# An antibody Fv against an archaeal AsnC/Lrp protein

The starting design is an antibody Fv that sits across helices and loops of its target, an archaeal transcription regulator AsnC/Lrp ligand binding domain-containing protein. Nothing here is measured; every structure and outcome is predicted.

Target: MQSGISVFIGAVTDEKIKTANIVASIRPVKGVKTIYELTGTLDLLIFAQSDSLHEINNLVEAVRACGGVKETTTYIVLESTENKQ

Starting design: VH: EVQLLESGGGLVQPGGSLRLSCAASGFTFSSYIMSWVRQAPGKGLEWVSAINAGGGSTYYADSVKGRFTISRDNSKNTLYLQMNSLRAEDTAVYYCVKDPGDSDNYVGAYFDSWGRGTTVTVSS VL: QSVLTQPPSVSEAPGQRVTIACSGSSSNVNISLVSWYQQLPGKAPTLLIYYNKHRQSGVSDRFSGSKSGTSASLAISGLQSEDEADYYCAAYDVSLNAFVFGGGTKVTVL

Predicted starting complex, target first:
Amino acid sequence: MQSGISVFIGAVTDEKIKTANIVASIRPVKGVKTIYELTGTLDLLIFAQSDSLHEINNLVEAVRACGGVKETTTYIVLESTENKQ
Amino acid sequence: EVQLLESGGGLVQPGGSLRLSCAASGFTFSSYIMSWVRQAPGKGLEWVSAINAGGGSTYYADSVKGRFTISRDNSKNTLYLQMNSLRAEDTAVYYCVKDPGDSDNYVGAYFDSWGRGTTVTVSS
Amino acid sequence: QSVLTQPPSVSEAPGQRVTIACSGSSSNVNISLVSWYQQLPGKAPTLLIYYNKHRQSGVSDRFSGSKSGTSASLAISGLQSEDEADYYCAAYDVSLNAFVFGGGTKVTVL
């Protein structure tokens, strides 16, 4: 039963730290579901879910506190549309 | 109120086996990573094993790998640790612990609830 | 011994401040989130601090956590007799793929 709020967290990471280690340190954060390694202006896009905005704040703060995470931008999901096959 | 109650500890000879149980209540057991943490007499804490919420992924400290098996029965709200080929250095209090993480594939970030522990003594 | 290093003991008079250091490495304390646990004599551990500095519900604001580089610190201000306990730091180690604890610090209130 998934409920509550979905977010994406875009992150810029420290190039001096192996991306795999940064990803490994973020994976234990409660609510983190998927971590995408990207090309472009962001290095990571993190999909996460939580029951409340308070828990979203805790989750975002925890991601920012992981070593090698320099900048984050949080995108709260308002609506989603799934293309069914 | 989260409650975790361990049982199944006791005295066993080296090479023997024990199965620990942890009865959980006060939370949705099937939603959380669970772990075992042990503490040898007069010593510090040592993480032993973890299992994801669904039970499909298990993790072990090198000191117990191949000898211990963690499992869970989500229909009975119970966590288990099967301990085989026990050694003197496995003597400890074993704590059942809850990790608030809900990722199916990873060891969690911290332990927010602890049981009272069950004592395992391995002695010849 | 333990992967994370803590002083074995600290002591101070009531009302004073103590700090407990937790020395780790780039694969644990530096990159991962730190938590702290209190173990009262004869009791199971309980969570004090998670995510480096956040207090668990019900924990006095006399407890605070911080992290810098490969070192973390727990501070107890206004030291009281009920603070006599063992204190453990912990973090996930990305190289070991394991959760690791400090060796523990016994706090004595003089």
């Amino acid at each position: 039963m998934q409920s509550g709020i979905s977010v994406f967290i875009g992150a810029v990471t420290d190039e001096k730290i192996k991306t795999a280690n940064i990803v490994a340190s973020i994976r234990p954060v409660k609510g983190v579901k998927t971590i995408y390694e990207l090309t472009g202006t962001l290095d990571l896009l993190i999909f996460a879910q939580s029951d409340s905005l308070h828990e979203i704040n805790n989750l975002v703060e925890a991601v920012r506190a992981c070593g090698g995470v320099k900048e984050t931008t949080t995108y709260i999901v308002l609506e989603s549309t799934e293309n069914k096959q | 109120e989260v409650q975790l109650l361990e049982s199944g500890g006791g005295l066993v000879q080296p090479g023997g086996s024990l199965r620990l149980s942890c009865a959980a209540s006060g939370f949705t057991f099937s939603s959380y990573i669970m772990s075992w943490v042990r503490q040898a007499p007069g010593k510090g804490l040592e993480w032993v094993s973890a299992i994801n919420a669904g039970g499909g992924s298990t993790y072990y400290a090198d000191s117990v790998k191949g000898r211990f098996t963690i499992s869970r029965d989500n229909s009975k709200n119970t966590l288990y640790l099967q301990m085989n080929s026990l050694r003197a250095e496995d003597t400890a209090v074993y704590y059942c612990v809850k990790d608030p993480g809900d990722s199916d594939n990873y060891v969690g970030a911290y332990f927010d609830s602890w049981g009272r522990g069950t004592t395992v003594t391995v002695s010849s | 011994q333990s992967v994370l290093t803590q002083p074995p003991s600290v002591s101070e008079a009531p009302g004073q401040r103590v700090t407990i250091a937790c020395s780790g490495s780039s694969s644990n304390v530096n990159i991962s989130l730190v938590s702290w646990y209190q173990q009262l004599p004869g009791k199971a551990p309980t969570l004090l601090i998670y995510y480096n500095k956040h207090r668990q519900s019900g924990v006095s604001d006399r407890f605070s956590g911080s992290k810098s580089g490969t070192s973390a610190s727990l501070a107890i201000s206004g030291l009281q007799s009920e603070d006599e306990a063992d204190y453990y730091c912990a973090a996930y180690d990305v190289s070991l793929n394991a959760f690791v604890f400090g060796g523990g610090t016994k706090v004595t209130v003089l």

Numbering is sequential along each chain. Light I31 rests against target N21, I22, S25 and G67, light L33 against target A62, A65 and C66, and light V94 against target N21 and A24. Light Y51 reaches target K30 and A62, and light H54 hydrogen-bonds to target E61. Heavy D102, Y106 and A109 meet target K33, R27 and P28, respectively.

## Heavy V107→F and light I31→L

These substitutions make predicted binding about the same, so the start remains the current lead. In CDR-L1, leucine keeps the backbone hydrogen bonds to target S25 and G67 but trades packing against N21, I22 and S25 for I17. Light N30 and K67 gain hydrogen bonds without evident benefit. Heavy 107, in CDR-H3, only grazes target P28 either way.

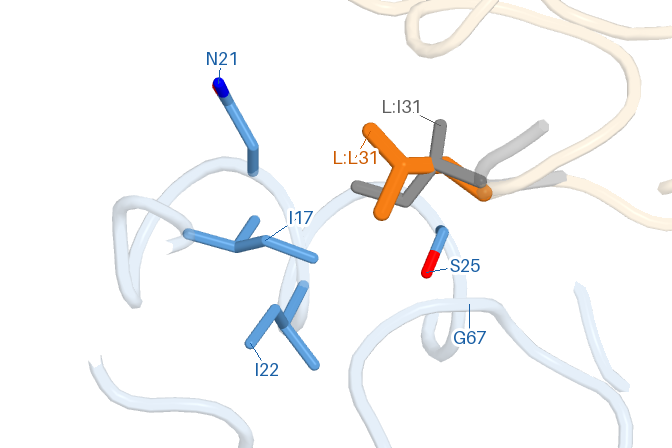
Light I31→L near target I17, S25 and G67, with the old side chain gray, the new one orange and target residues blue. Throughout, dashed lines are the polar contacts of just the one model drawn; the discussion ignores those that don't recur across predictions.

## Light Y51→R and light V94→N

This pair renders the Fv a far weaker predicted binder, with no reliable pose. In CDR-L2, tyrosine lies against target A62 and hydrogen-bonds to the K30 backbone; in CDR-L3, valine covers target N21 and A24. More polar replacements may spoil either patch.

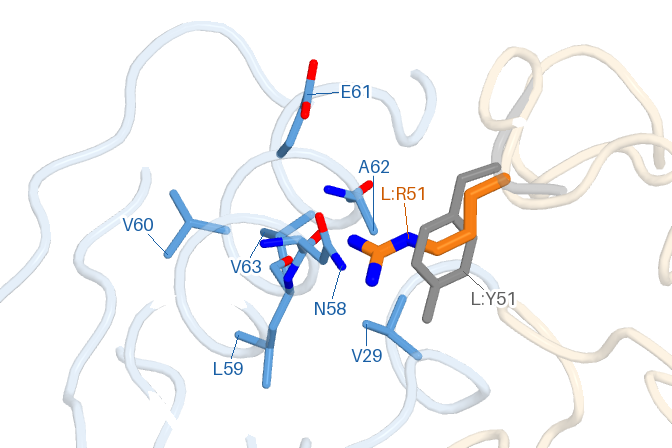
Light Y51→R laid onto the earlier pose, near target N58 and A62.

## Heavy Y106→R and heavy G108→Q

This CDR-H3 variant is expected to bind less tightly than the current lead. Arginine lies along target R27, V29 and K30, replacing tyrosine's hydrogen bond to R27 with one to the V29 backbone. Positive charge between two basic residues may be costly, though glutamine, which like glycine only brushes target P28, could also strain the loop.

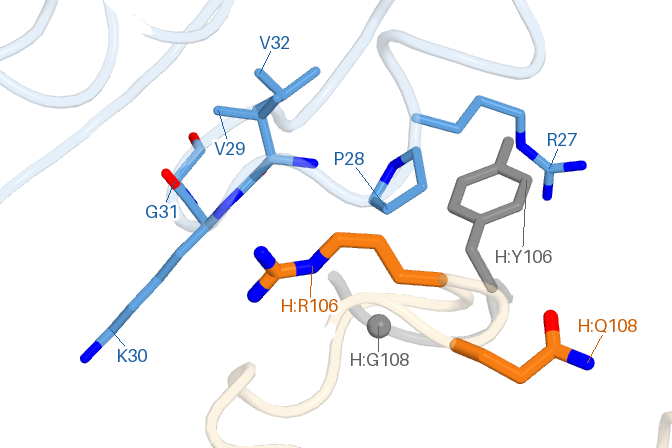
Heavy Y106→R and G108→Q beside target R27 through V32.

## Light I31→L and light H54→K

Together these make predicted binding stronger, and both enter the current lead. In CDR-L2, lysine turns histidine's hydrogen bond with target E61 into a salt bridge and also bonds to N58. Leucine keeps its backbone bonds but packs only against target G67. Charge pairing is a plausible cause, although lysine is not tested alone.

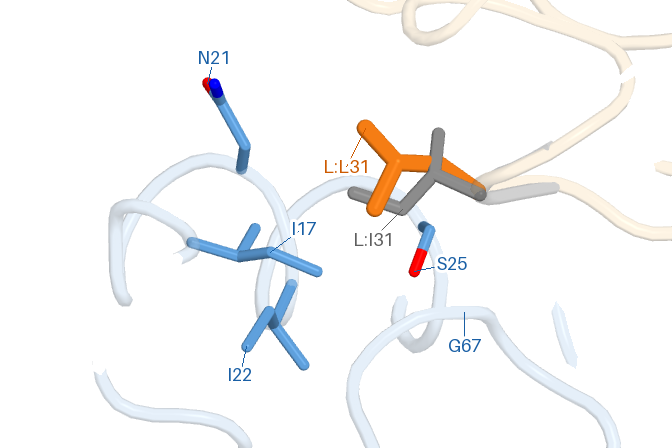
Light I31→L near target I22, S25 and G67.

## Light N30→G

This substitution renders the Fv a stronger predicted binder and is carried forward. Both residues merely skim target G67, so contacts do not explain the gain. Glycine may let CDR-L1 adopt a less strained shape.

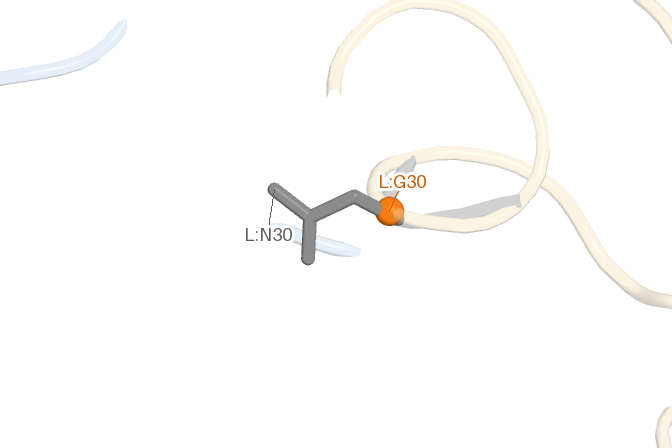
Light N30→G, with no target residue close enough to draw.

## Heavy P100→E and heavy D102→N

As modelled, this variant may well bind as tightly as the current lead, which stays. Glutamate forms a salt bridge with target K30, which proline hardly reaches. Asparagine gives up the bridge to target K33 for backbone bonds with R27, P28 and V32. Heavy A109 loses its packing and light Y51 its hydrogen bond, so gains and losses seem to cancel.

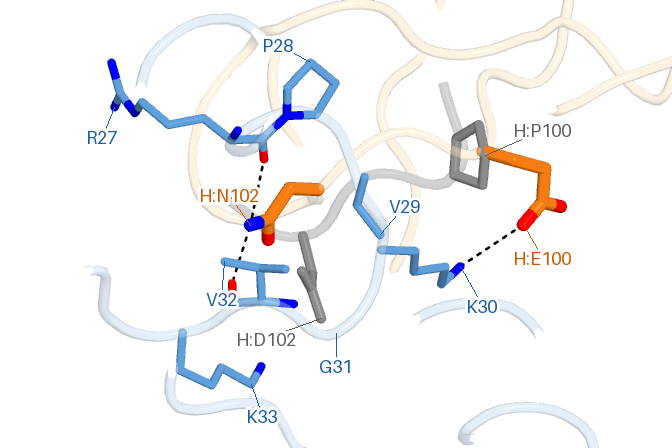
Heavy P100→E and D102→N beside target R27 through K33.

## Light Y51→K

Lysine here makes predicted binding far weaker, leaving no dependable pose. This single change shows tyrosine's importance: a flexible, charged chain probably cannot replace a ring that both covers target A62 and holds a hydroxyl toward the K30 backbone.

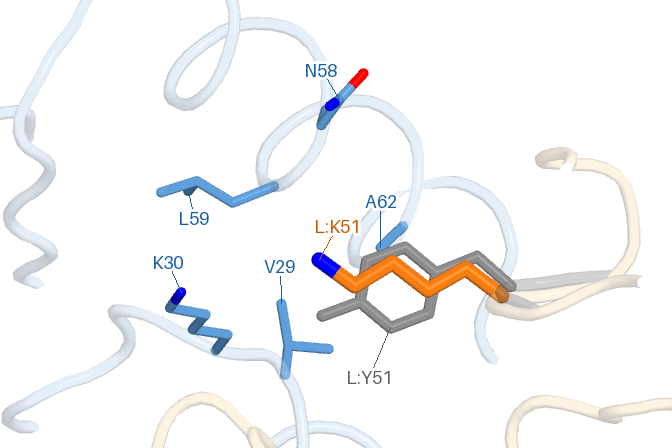
Light Y51→K laid onto the earlier pose, near target K30 and A62.

## Light Y51→Q

Glutamine renders the Fv a much poorer predicted binder. It only grazes target N58 and A62, the bond to K30 disappears, and the pose shifts. Since glutamine is neutral, positive charge cannot be the whole problem at this position.

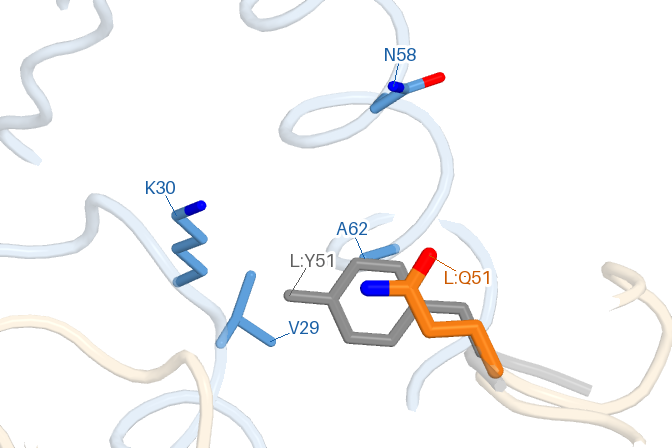
Light Y51→Q near target K30, N58 and A62.

## Light N52→W and light K54→H

This CDR-L2 variant is expected to bind far less tightly than the current lead. Tryptophan packs against target A65, which asparagine scarcely meets. Histidine hydrogen-bonds to target E61, whereas lysine in this lead's model only brushes N58. Light K53 also gains a salt bridge to target E61. These added contacts leave the large loss unexplained.

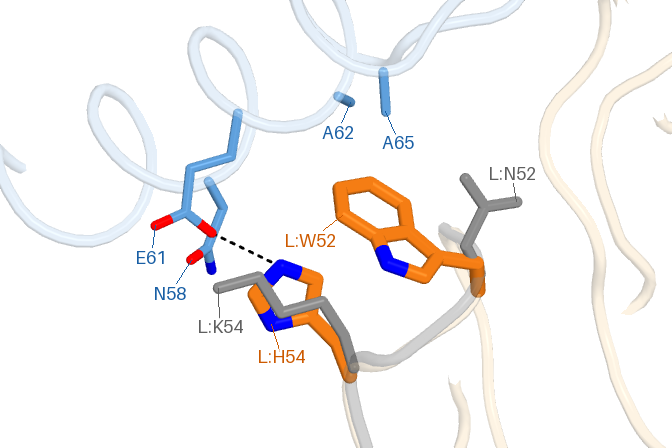
Light N52→W and K54→H near target N58, E61 and A65.

## Light L31→E and light Y51→V

These make predicted binding far weaker, and no pose is convincing. Glutamate puts charge where leucine meets target G67, while valine lacks tyrosine's reach and hydroxyl. Either could be responsible.

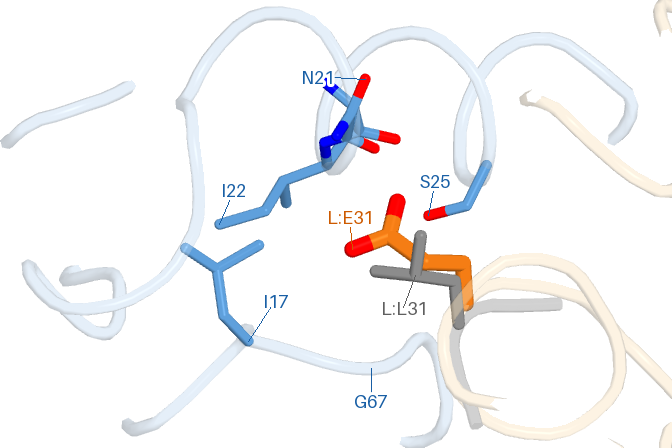
Light L31→E laid onto the earlier pose, near target I22 and G67.

## Light L31→G

Glycine renders the Fv a far weaker predicted binder, without a settled pose. It could in principle keep the backbone bonds to target S25 and G67, which suggests that leucine's side chain is needed to seat or steady the loop.

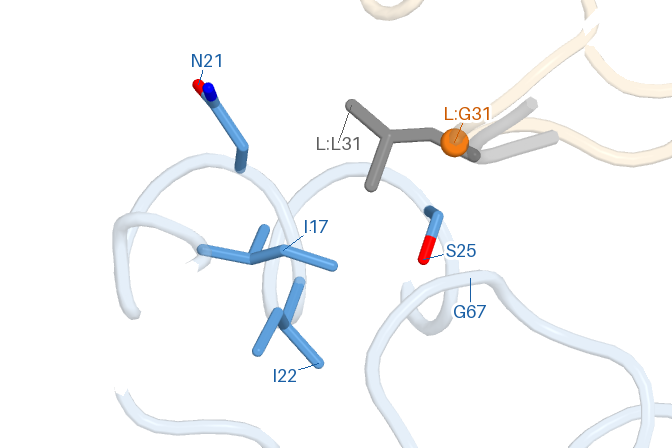
Light L31→G near target I22, S25 and G67.

## Light G30→H and light Y92→W

This variant is predicted to bind less tightly than the current lead. Histidine gains packing and a backbone bond with target G67, while light L31 moves its packing from target G67 to I17. In CDR-L3, tryptophan loses tyrosine's faint touch on target A24. Disturbing the leucine or enlarging light 92 may outweigh the new contacts.

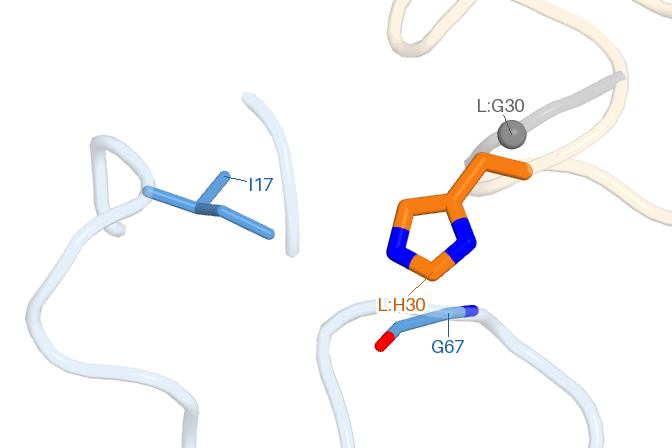
Light G30→H near target I17 and G67.

## Heavy D102→F and light S32→A

This pair makes predicted binding weaker. Phenylalanine lies against target G31 and K33 but cannot form aspartate's salt bridge, and light 32 stays marginal to target S25. Losing a polar partner for this patch may be the cost, though neither change is isolated.

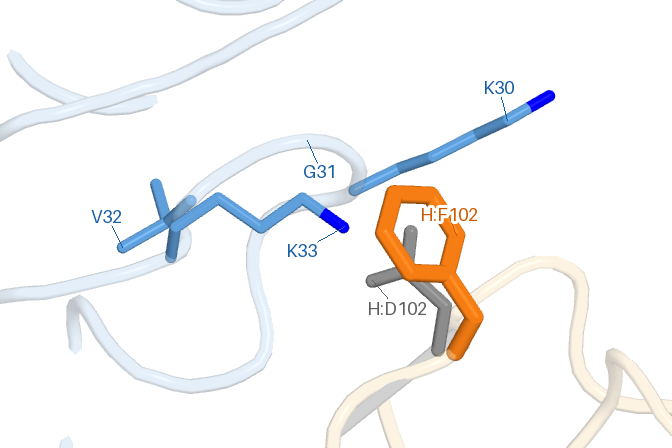
Heavy D102→F near target G31 and K33.

## Heavy P100→W and light V94→Y

These render the Fv a much weaker predicted binder, with no trustworthy pose. Proline just reaches target K30, and valine fits against target N21 and A24. Large aromatic rings may crowd either site.

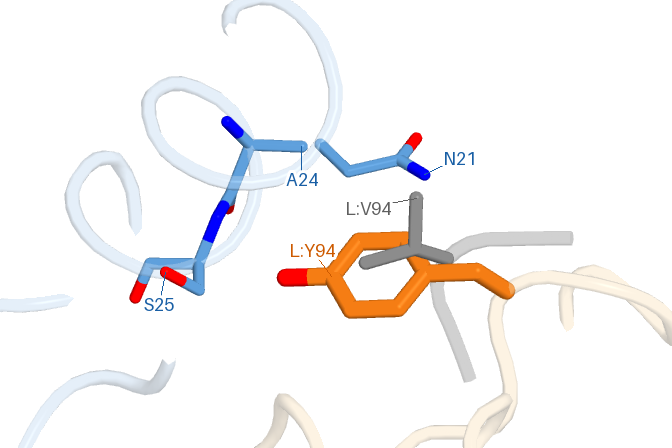
Light V94→Y near target N21, A24 and S25.

## Heavy Y32→F and light Y92→L

This variant is expected to bind more tightly and becomes the current lead. Heavy 32, in CDR-H1, has no lasting target contact before or after. Leucine skims target P28 as well as A24. Such faint contacts do not explain the gain, which may come from how the loops settle.

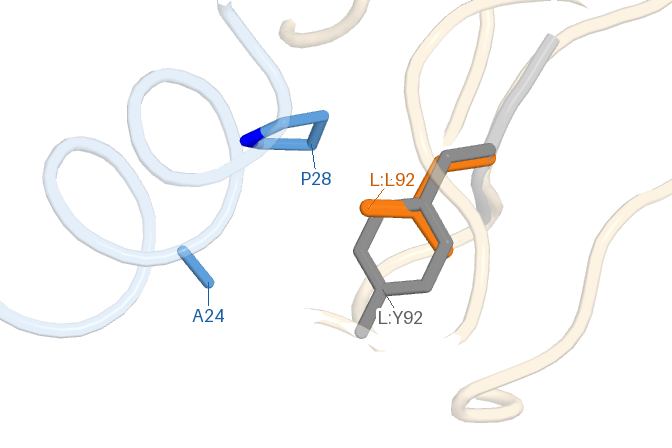
Light Y92→L near target A24 and P28.

## Light L31→V

Valine makes predicted binding weaker. It keeps both backbone bonds and packs against target S25 and G67, but misses N21 and I22, which leucine reaches in the current lead. The shorter side chain probably underfills the site.

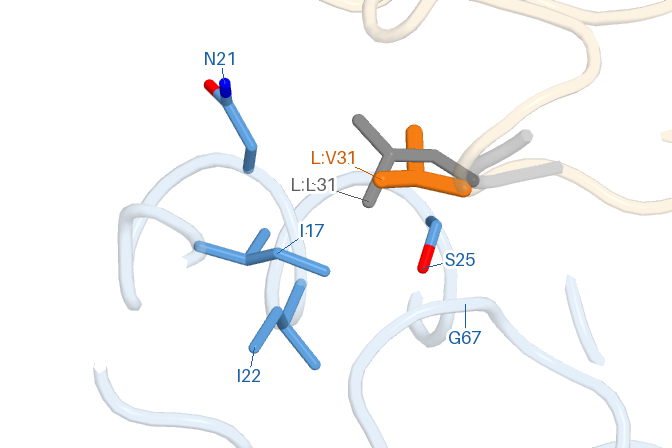
Light L31→V near target N21, I22, S25 and G67.

## Light L31→I and light F99→A

These leave the Fv about equally potent in predicted binding, and the current lead stays. Isoleucine retains packing against target N21, I22 and G67, and swaps the hydrogen bond to S25 for packing. Light 99, in CDR-L3, makes no stable target contact as either residue.

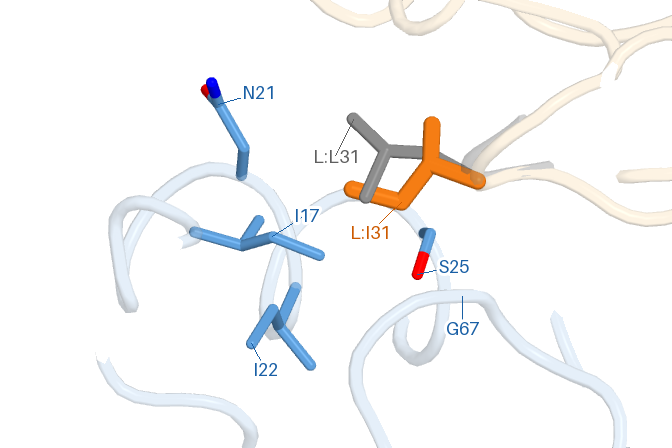
Light L31→I near target N21, I22, S25 and G67.

## Light Y51→L and light V94→T

This variant is predicted to bind far less tightly than the current lead. Leucine still covers target A62 but cannot bond to the K30 backbone. Threonine keeps target A24 and trades N21 for S25. Hydrophobic contact alone may be insufficient at light 51, although threonine could share the blame.

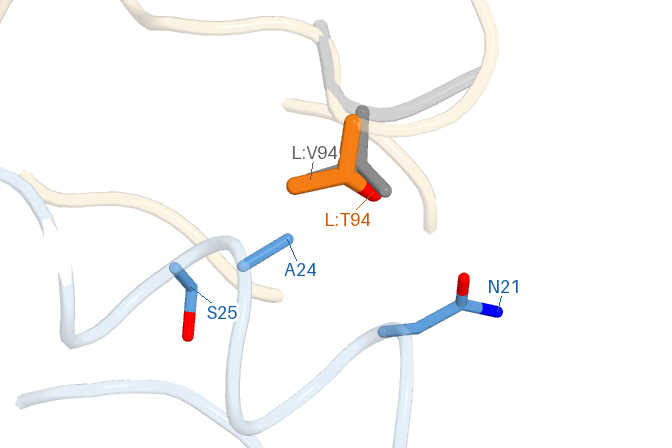
Light V94→T near target N21, A24 and S25.

## The final design and what the target favors

The best design carries heavy Y32→F and light N30→G, I31→L, H54→K and Y92→L. Its predicted binding is far stronger than the start's, and its interface is modelled with confidence.

Final design: VH: EVQLLESGGGLVQPGGSLRLSCAASGFTFSSFIMSWVRQAPGKGLEWVSAINAGGGSTYYADSVKGRFTISRDNSKNTLYLQMNSLRAEDTAVYYCVKDPGDSDNYVGAYFDSWGRGTTVTVSS VL: QSVLTQPPSVSEAPGQRVTIACSGSSSNVGLSLVSWYQQLPGKAPTLLIYYNKKRQSGVSDRFSGSKSGTSASLAISGLQSEDEADYYCAALDVSLNAFVFGGGTKVTVL

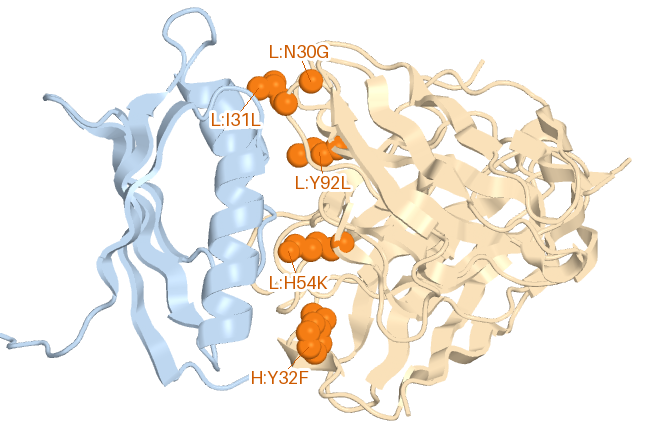
The final complex, with the target pale blue, the binder pale orange and side chains that differ from the start as orange spheres.

The predictions favor an interface carried mainly by the light chain. Light 51 wants tyrosine, spanning target A62 and the K30 backbone. Light 31 wants leucine or isoleucine against target N21, I22 and G67, with glycine beside it at light 30. Light L33 and V94 and heavy A109 supply further nonpolar packing.

Light K54 and heavy D102 complement target E61 and K33, though support for these charges comes only from paired substitutions, as it does for heavy F32 and light L92. The predictions argue most clearly against replacing light Y51 or shrinking light 31. More tentatively, they disfavor arginine at heavy 106, tryptophan at light 92, and bulky aromatics at light 52 and 94 or heavy 100 and 102.